# Tuning a nanobody against a polyketide cyclase/dehydrase

The target is a polyketide cyclase/dehydrase from Enterobacterales: MSVINNNPLVFSHSVNIPATAAVSVWKTWSNLAGWQQWDASLAGTEAAENGLSLGKRFMIIPKAGPDAIAVNVTALIENVHFTTTASSPMGLLCFGHTLTLSDNKQHAILQHSICALPATDGSVFPPPLLEKLQSDVTTSVNVLSRLVLQGEPVA

The starting nanobody, numbered sequentially along its chain: QVQLQESGGGLVQPGGSLRLSCAASGSISSLDGLGWYRQAPGKQREQVATIVRSGNTYYADSVKGRFTISRDNAKNTVYLQMNSLKPEDTAVYYCNAVKIINPVGVEHSWGQGTQVTVSS

Folding the sequences together gives this model.
Amino acid sequence: MSVINNNPLVFSHSVNIPATAAVSVWKTWSNLAGWQQWDASLAGTEAAENGLSLGKRFMIIPKAGPDAIAVNVTALIENVHFTTTASSPMGLLCFGHTLTLSDNKQHAILQHSICALPATDGSVFPPPLLEKLQSDVTTSVNVLSRLVLQGEPVA
Amino acid sequence: QVQLQESGGGLVQPGGSLRLSCAASGSISSLDGLGWYRQAPGKQREQVATIVRSGNTYYADSVKGRFTISRDNAKNTVYLQMNSLKPEDTAVYYCNAVKIINPVGVEHSWGQGTQVTVSS
């Protein structure tokens, strides 16, 4: 039985940036210790040394709530895409991060995305959480694009 | 934890209307979501309608256009107006409150439930 029809929340938000900024975006994503600079929902990270690699496990530390959340890099195409995945009692959350060049290569499309797979047929992520996650994705894309376009050093 | 008390359930004919109320023991303006779930015999509890902190509303497909959720923050009360009721709407309706505790976790509070029966 496939759960595709009950399932995954698919949400994404994208902005266009100059193609010359794509390297700065990838460097900023790859600096796992600096994620609080673009993700306003985070106070920081832990076990985040040695950069981005497939299978990397590290902790994100939300501003709200006391507990760190374990995430795993479950997909990686260097300079193009990576996914971090978190497990919870309600199911699986996958956070996608994608850079693609436009056809004329003058712009890149910067996208963050969510895929959420509920743990059981009757268990779904409640609407308040889904709305919060969509807002956080939208904010992170917008903040990240502004950060790299301002020319600020990325820590 | 907020305490929730439902009222307004009952027996109604198909095509009829009912209005459910849920009184909360404290301020509802601090909650991330308020709403209604229902459970029919032999089925899993399902989301029916939710109103979130921003005022946005979310409905199960089976009730869209027939049910309306609203809230009154001054009275700490959430309402479900149920119109054009059908026999498949027969269930125990539970008031629900949600607090987001982290990006992957929530805390639920539940009322004791109120029976809605739609039958000729």

All structures and binding effects here are computed, not measured.

## 1. T50V

Were the binder to carry T50V, how would it fare? It is predicted to be on par with the start, which remains the working design.

T50, in CDR2, rests against P127 and P128 in a target helix. Valine keeps only P127, which the binder's V52 now also touches. The side chains are similar in shape, so the threonine hydroxyl seems dispensable.

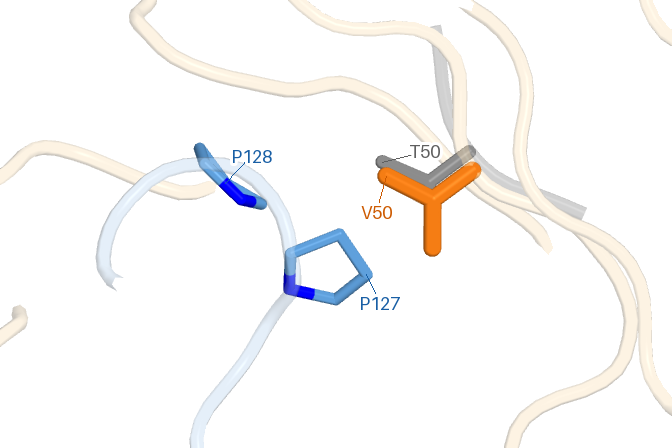
T50V beside target P127 and P128, with the old side chain gray, the new one orange and target residues blue. Dashes in these pictures mark polar contacts in a single prediction; the discussion ignores those that don't recur across predictions.

## 2. V52H

True or false: V52H weakens predicted binding. True, and by a lot.

V52, also in CDR2, leans on the target's P128. With histidine there, no reliable bound arrangement emerges. The larger ring may not fit so close to the helix.

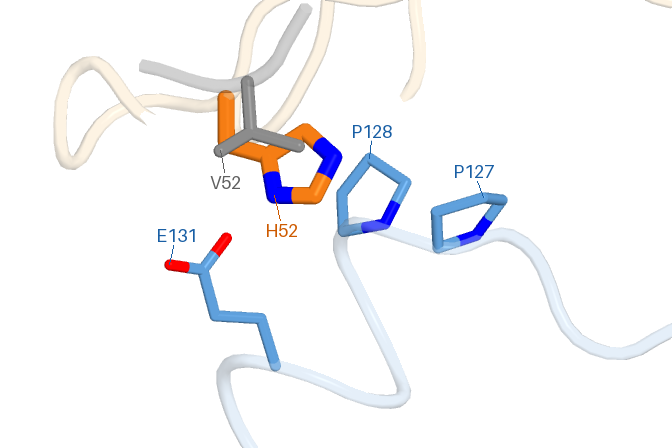
V52H near target P127, P128 and E131.

## 3. V106K

I need a binder at least as good as the working design. Does V106K clear that bar? No, it is predicted to fall far short.

V106, in CDR3, sits against the target's P126 and L129. The lysine variant has no dependable placement, plausibly because a long, charged side chain suits this greasy patch poorly.

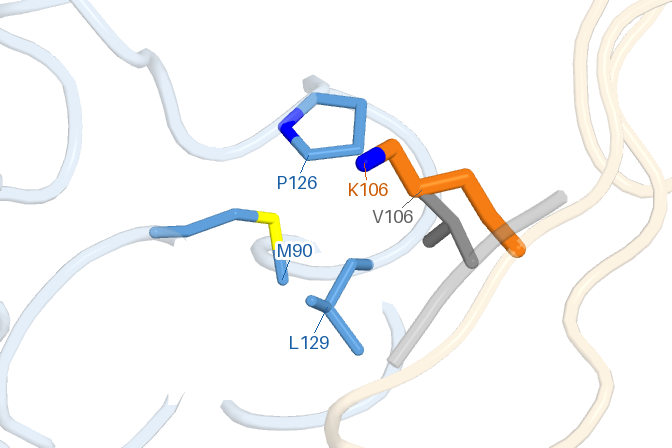
V106K near target M90, P126 and L129.

## 4. N56G+I100F+P103Y

How does N56G+I100F+P103Y stack up against the working design? Far behind it in predicted binding.

Beforehand, N56 in CDR2 hydrogen-bonds to target E131. In CDR3, I100 nestles against target P128, L129 and K132, and P103 against P62 and I69. The variant cannot be positioned with confidence. Losing a polar group or adding bulky rings could each be responsible.

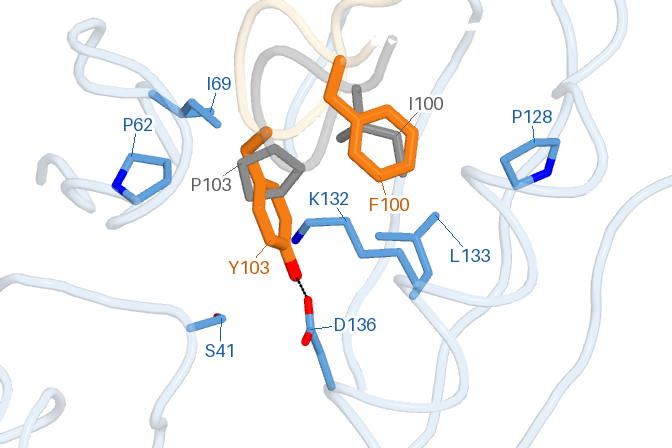
P103Y and I100F among target residues including P62, I69, P128 and K132.

## 5. V52T+T57L+P103R

What verdict would you give V52T+T57L+P103R? Favorable: predicted binding goes up, and this becomes the working design.

T52 keeps valine's contact with target P128 and adds a hydrogen bond to E131, which the binder's N56 now also presses against. R103 leaves target P62 and I69 for I60 and F95, forming a salt bridge with D39 and a hydrogen bond to S41. Position 57, in CDR2, has no lasting target contact before or after. The new polar bonds could explain the gain, but no mutation can take the credit alone.

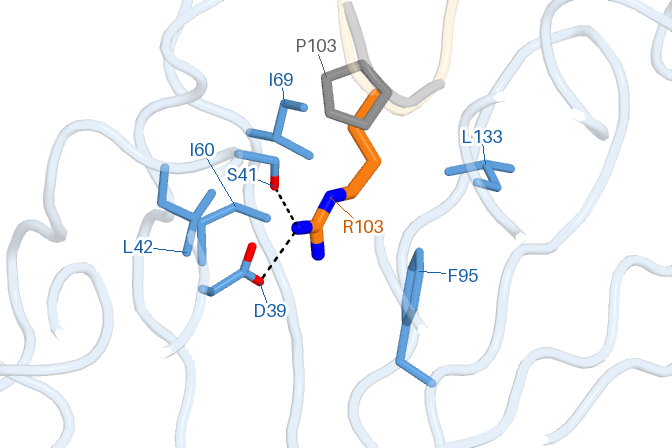
P103R among target residues including D39, S41, I60 and F95.

## 6. H108N

What's the binding verdict on H108N? Indifferent: no real change is predicted, so H108 stays.

Asparagine gives up this CDR3 histidine's contact with target P126, and the binder's V104 slips away from target S88. Neither contact appears to contribute much.

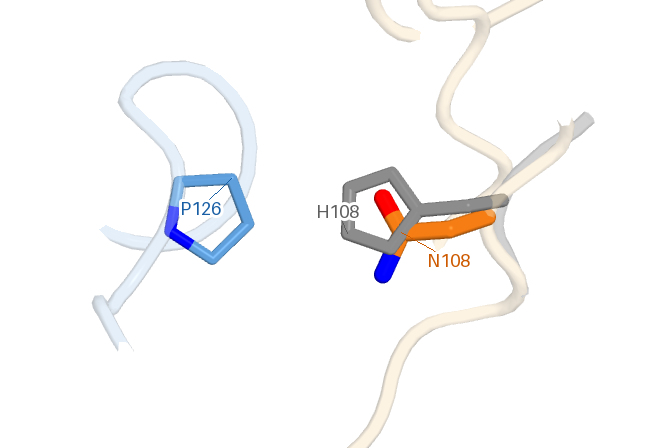
H108N beside target P126.

## 7. R103E

Were the binder to carry R103E, how would it fare? Likely better than the working design, which it replaces.

Reversing the charge trades the salt bridge with target D39 for one with K132. Glutamate keeps the hydrogen bond to target S41 and lies against P62 and L133 instead of I60 and F95. It also comes near the negative D136, but pairing with the helix's lysine apparently outweighs that repulsion.

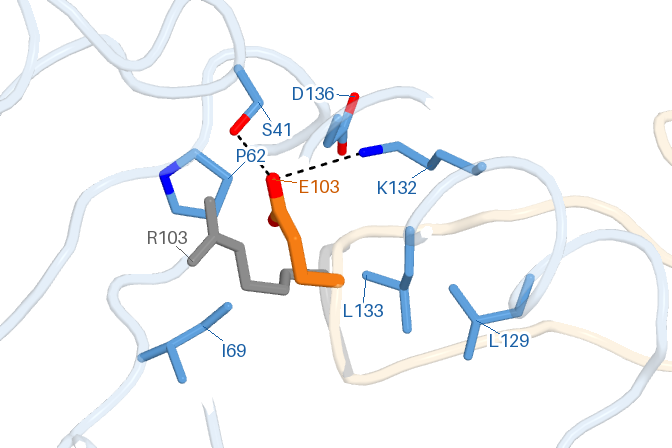
R103E among target residues including S41, K132, L133 and D136.

## 8. T50F

True or false: T50F makes a weaker binder. True, it is predicted to be much weaker.

Phenylalanine touches target P127 and P128 just as threonine does, so the contacts don't explain the drop. Since valine is tolerated here, the ring may simply be too large.

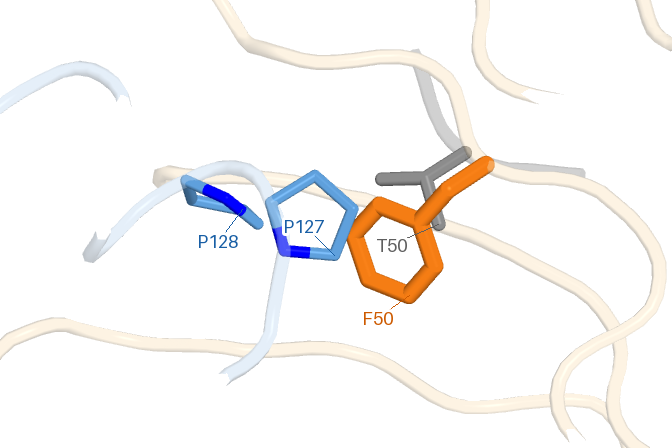
T50F beside target P127 and P128.

## 9. T50S+S54R+V104M

Does T50S+S54R+V104M at least match the working design? No, its predicted binding falls well short.

S50 loses target P128, while the binder's T52 picks up P127. In CDR2, R54 touches target E131 without serine's hydrogen bond, and Y58 loses its bond to E131 too. In CDR3, M104 keeps target I69 and L93 and reaches the strand residues A86, S87 and S88, but neighboring N102 lets go of I69. The thinner bonding around E131 may matter, though the mutations cannot be separated.

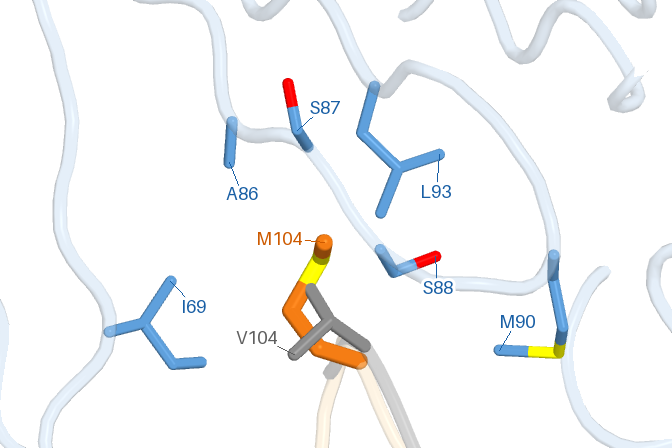
V104M among target residues including I69, A86, S87, S88 and L93.

## 10. S54G+E103S+H108E

How does S54G+E103S+H108E compare with the working design? It is predicted to land far behind.

G54 cannot make serine's hydrogen bond to target E131. S103 retains only target P62, surrendering the K132 salt bridge and the S41 and L133 contacts. E108 just grazes target P126, and the binder's V106 gains M90. The lost polar bonds are plausible causes, although the new charge at 108 may contribute.

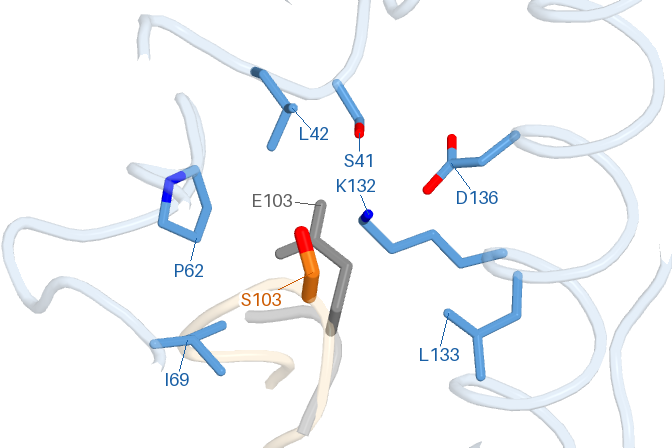
E103S among target residues including S41, P62, K132 and L133.

## 11. T52S

What verdict would you give T52S? Neutral: predicted binding is flat, and the working design keeps T52.

Serine preserves the hydrogen bond to target E131 but loses threonine's snug fit against P128 and E131. The binder's V98 also loses P128, and Y58 its bond to E131. A small hydroxyl-bearing side chain seems sufficient here.

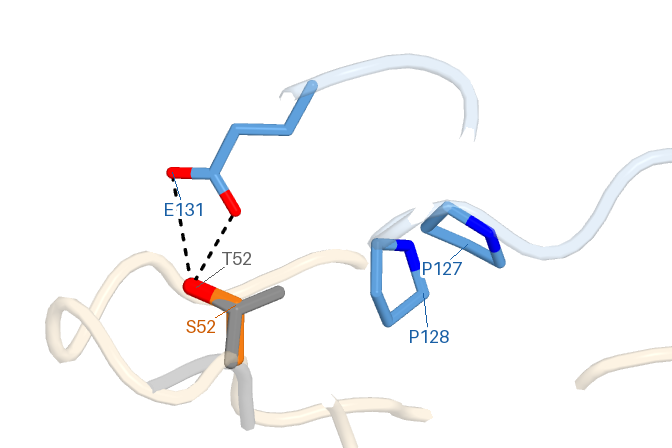
T52S near target P127, P128 and E131.

## 12. G33F+N56H+V104W

What's the binding verdict on G33F+N56H+V104W? Unfavorable: much weaker binding is predicted.

In the working design, G33 in CDR1 only brushes target P128, N56 hydrogen-bonds to E131, and V104 sits against I69 and L93. Each mutation introduces a ring, and no trustworthy complex results. Crowding is a reasonable guess, but its location is unclear.

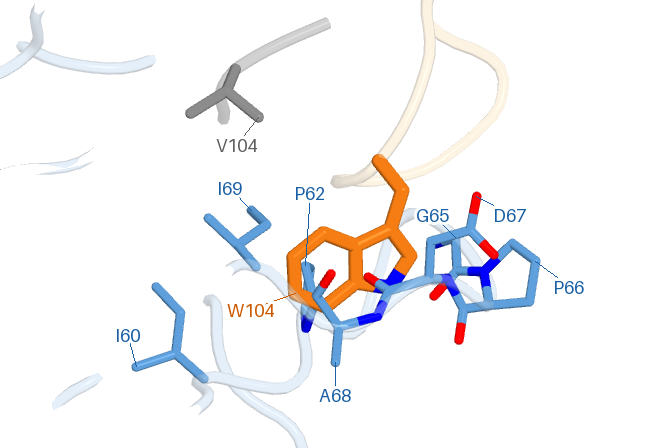
V104W, laid onto the earlier design's pose, near target residues including I60, P62 and I69.

## 13. G105R

Were the binder to carry G105R, how would it fare? Likely better, and it becomes the working design.

G105, in CDR3, hardly reaches target M90. Arginine forms a salt bridge with D67 in a target loop, and the binder's I101 gains a backbone-to-backbone hydrogen bond with G65 in the same loop. A nearly idle position now seems to help fasten CDR3 to the target.

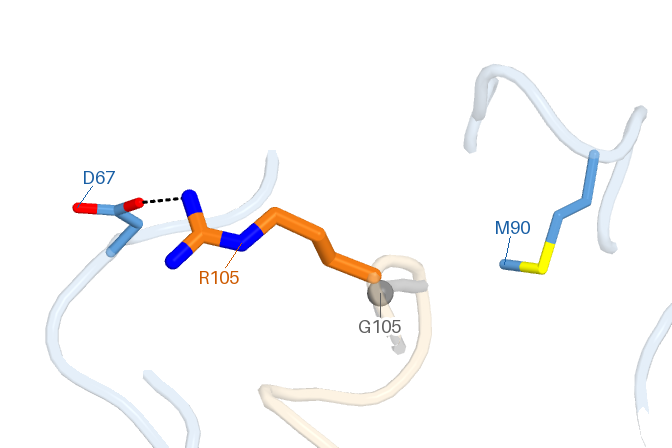
G105R near target D67 and M90.

## 14. S54G+K99R+E103P

True or false: S54G+K99R+E103P weakens predicted binding. True, it becomes weaker.

G54 again drops the hydrogen bond to target E131. Restoring P103 exchanges target K132 and L133 for P62 and I69, and the binder's I101 loses its backbone bond to G65. Position 99, in CDR3, has no consistent target contact either way. The missing polar bonds probably account for the decline, in unknown shares.

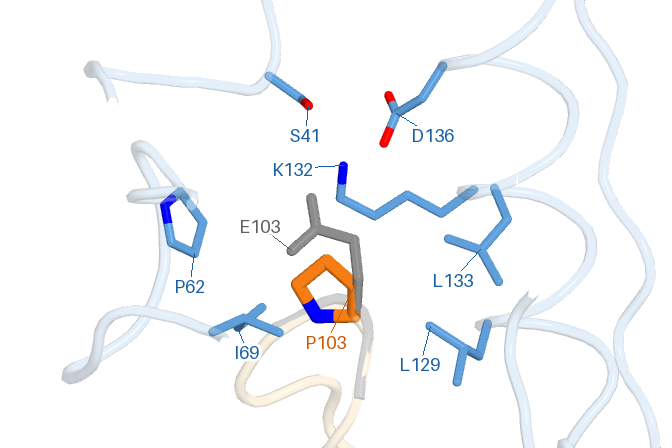
E103P among target residues including P62, I69, K132 and L133.

## 15. D32S+N56R+V98I

Is D32S+N56R+V98I at least as good as the working design? No, it is predicted to fall short.

Position 32, in CDR1, skims target P128 before and after. I98, in CDR3, meets target P126 and P128 as valine does. R56 replaces asparagine's hydrogen bond to target E131 with a salt bridge and close packing. These contacts don't explain the loss, but they show that a new salt bridge is no guarantee.

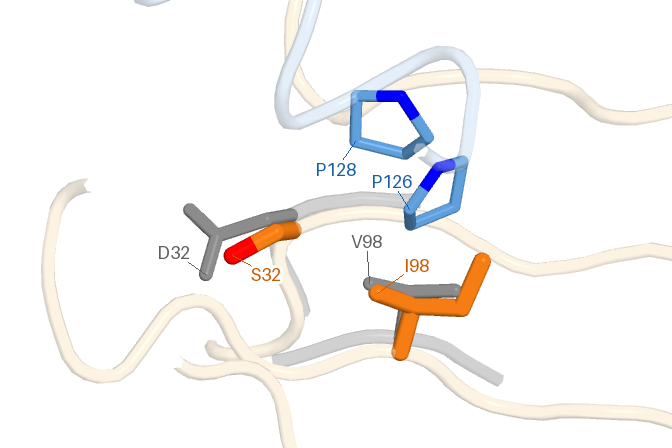
V98I and D32S near target P126 and P128.

## 16. S54P+I100T+N102E

How does S54P+I100T+N102E stack up against the working design? Far behind it in predicted binding.

Proline removes the hydroxyl that bonds to target E131. Threonine shrinks the hydrophobic side chain facing P128, L129 and K132 on the target helix, and glutamate puts a charge where N102 meets target P62 and I69. Any of these could be why the variant finds no convincing position.

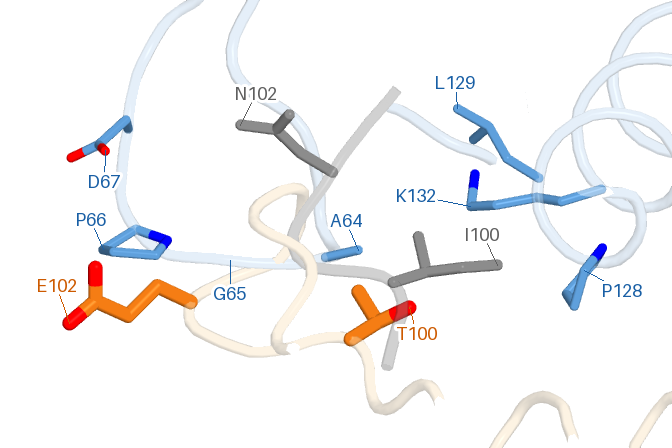
I100T and N102E, laid onto the earlier design's pose, near target residues including D67, P128, L129 and K132.

## What this target wants

The best design is variant 13, which carries V52T+T57L+P103E+G105R relative to the start: QVQLQESGGGLVQPGGSLRLSCAASGSISSLDGLGWYRQAPGKQREQVATITRSGNLYYADSVKGRFTISRDNAKNTVYLQMNSLKPEDTAVYYCNAVKIINEVRVEHSWGQGTQVTVSS

Its interface is confidently modelled, and it is predicted to bind far better than the starting nanobody.

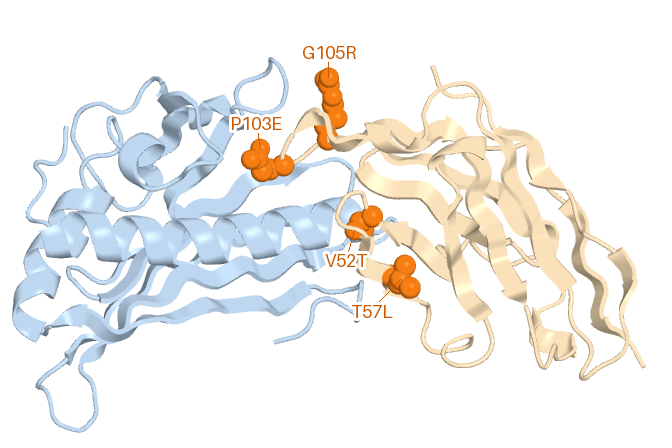
The final complex, with the target pale blue, the binder pale orange and side chains that differ from the start as orange spheres.

The predictions favor compact side chains around the target's P126 to L129: threonine or valine at binder position 50, with V98, I100 and V106 retained. Beside them, the binder's T52, S54, N56 and Y58 hydrogen-bond to target E131. Serine serves equally at 52. Every variant altering 54 or 56 fares worse, though always with other mutations present.

In CDR3, the predictions favor charges with a partner in reach: E103 for target K132 and R105 for target D67. The binder's N102 and V104 cover target I69, while position 108 tolerates asparagine.

The clearest things to avoid are rings at binder positions 50 and 52 and lysine at 106. Larger side chains at 100 and 104 also look risky, on evidence from combined mutations alone.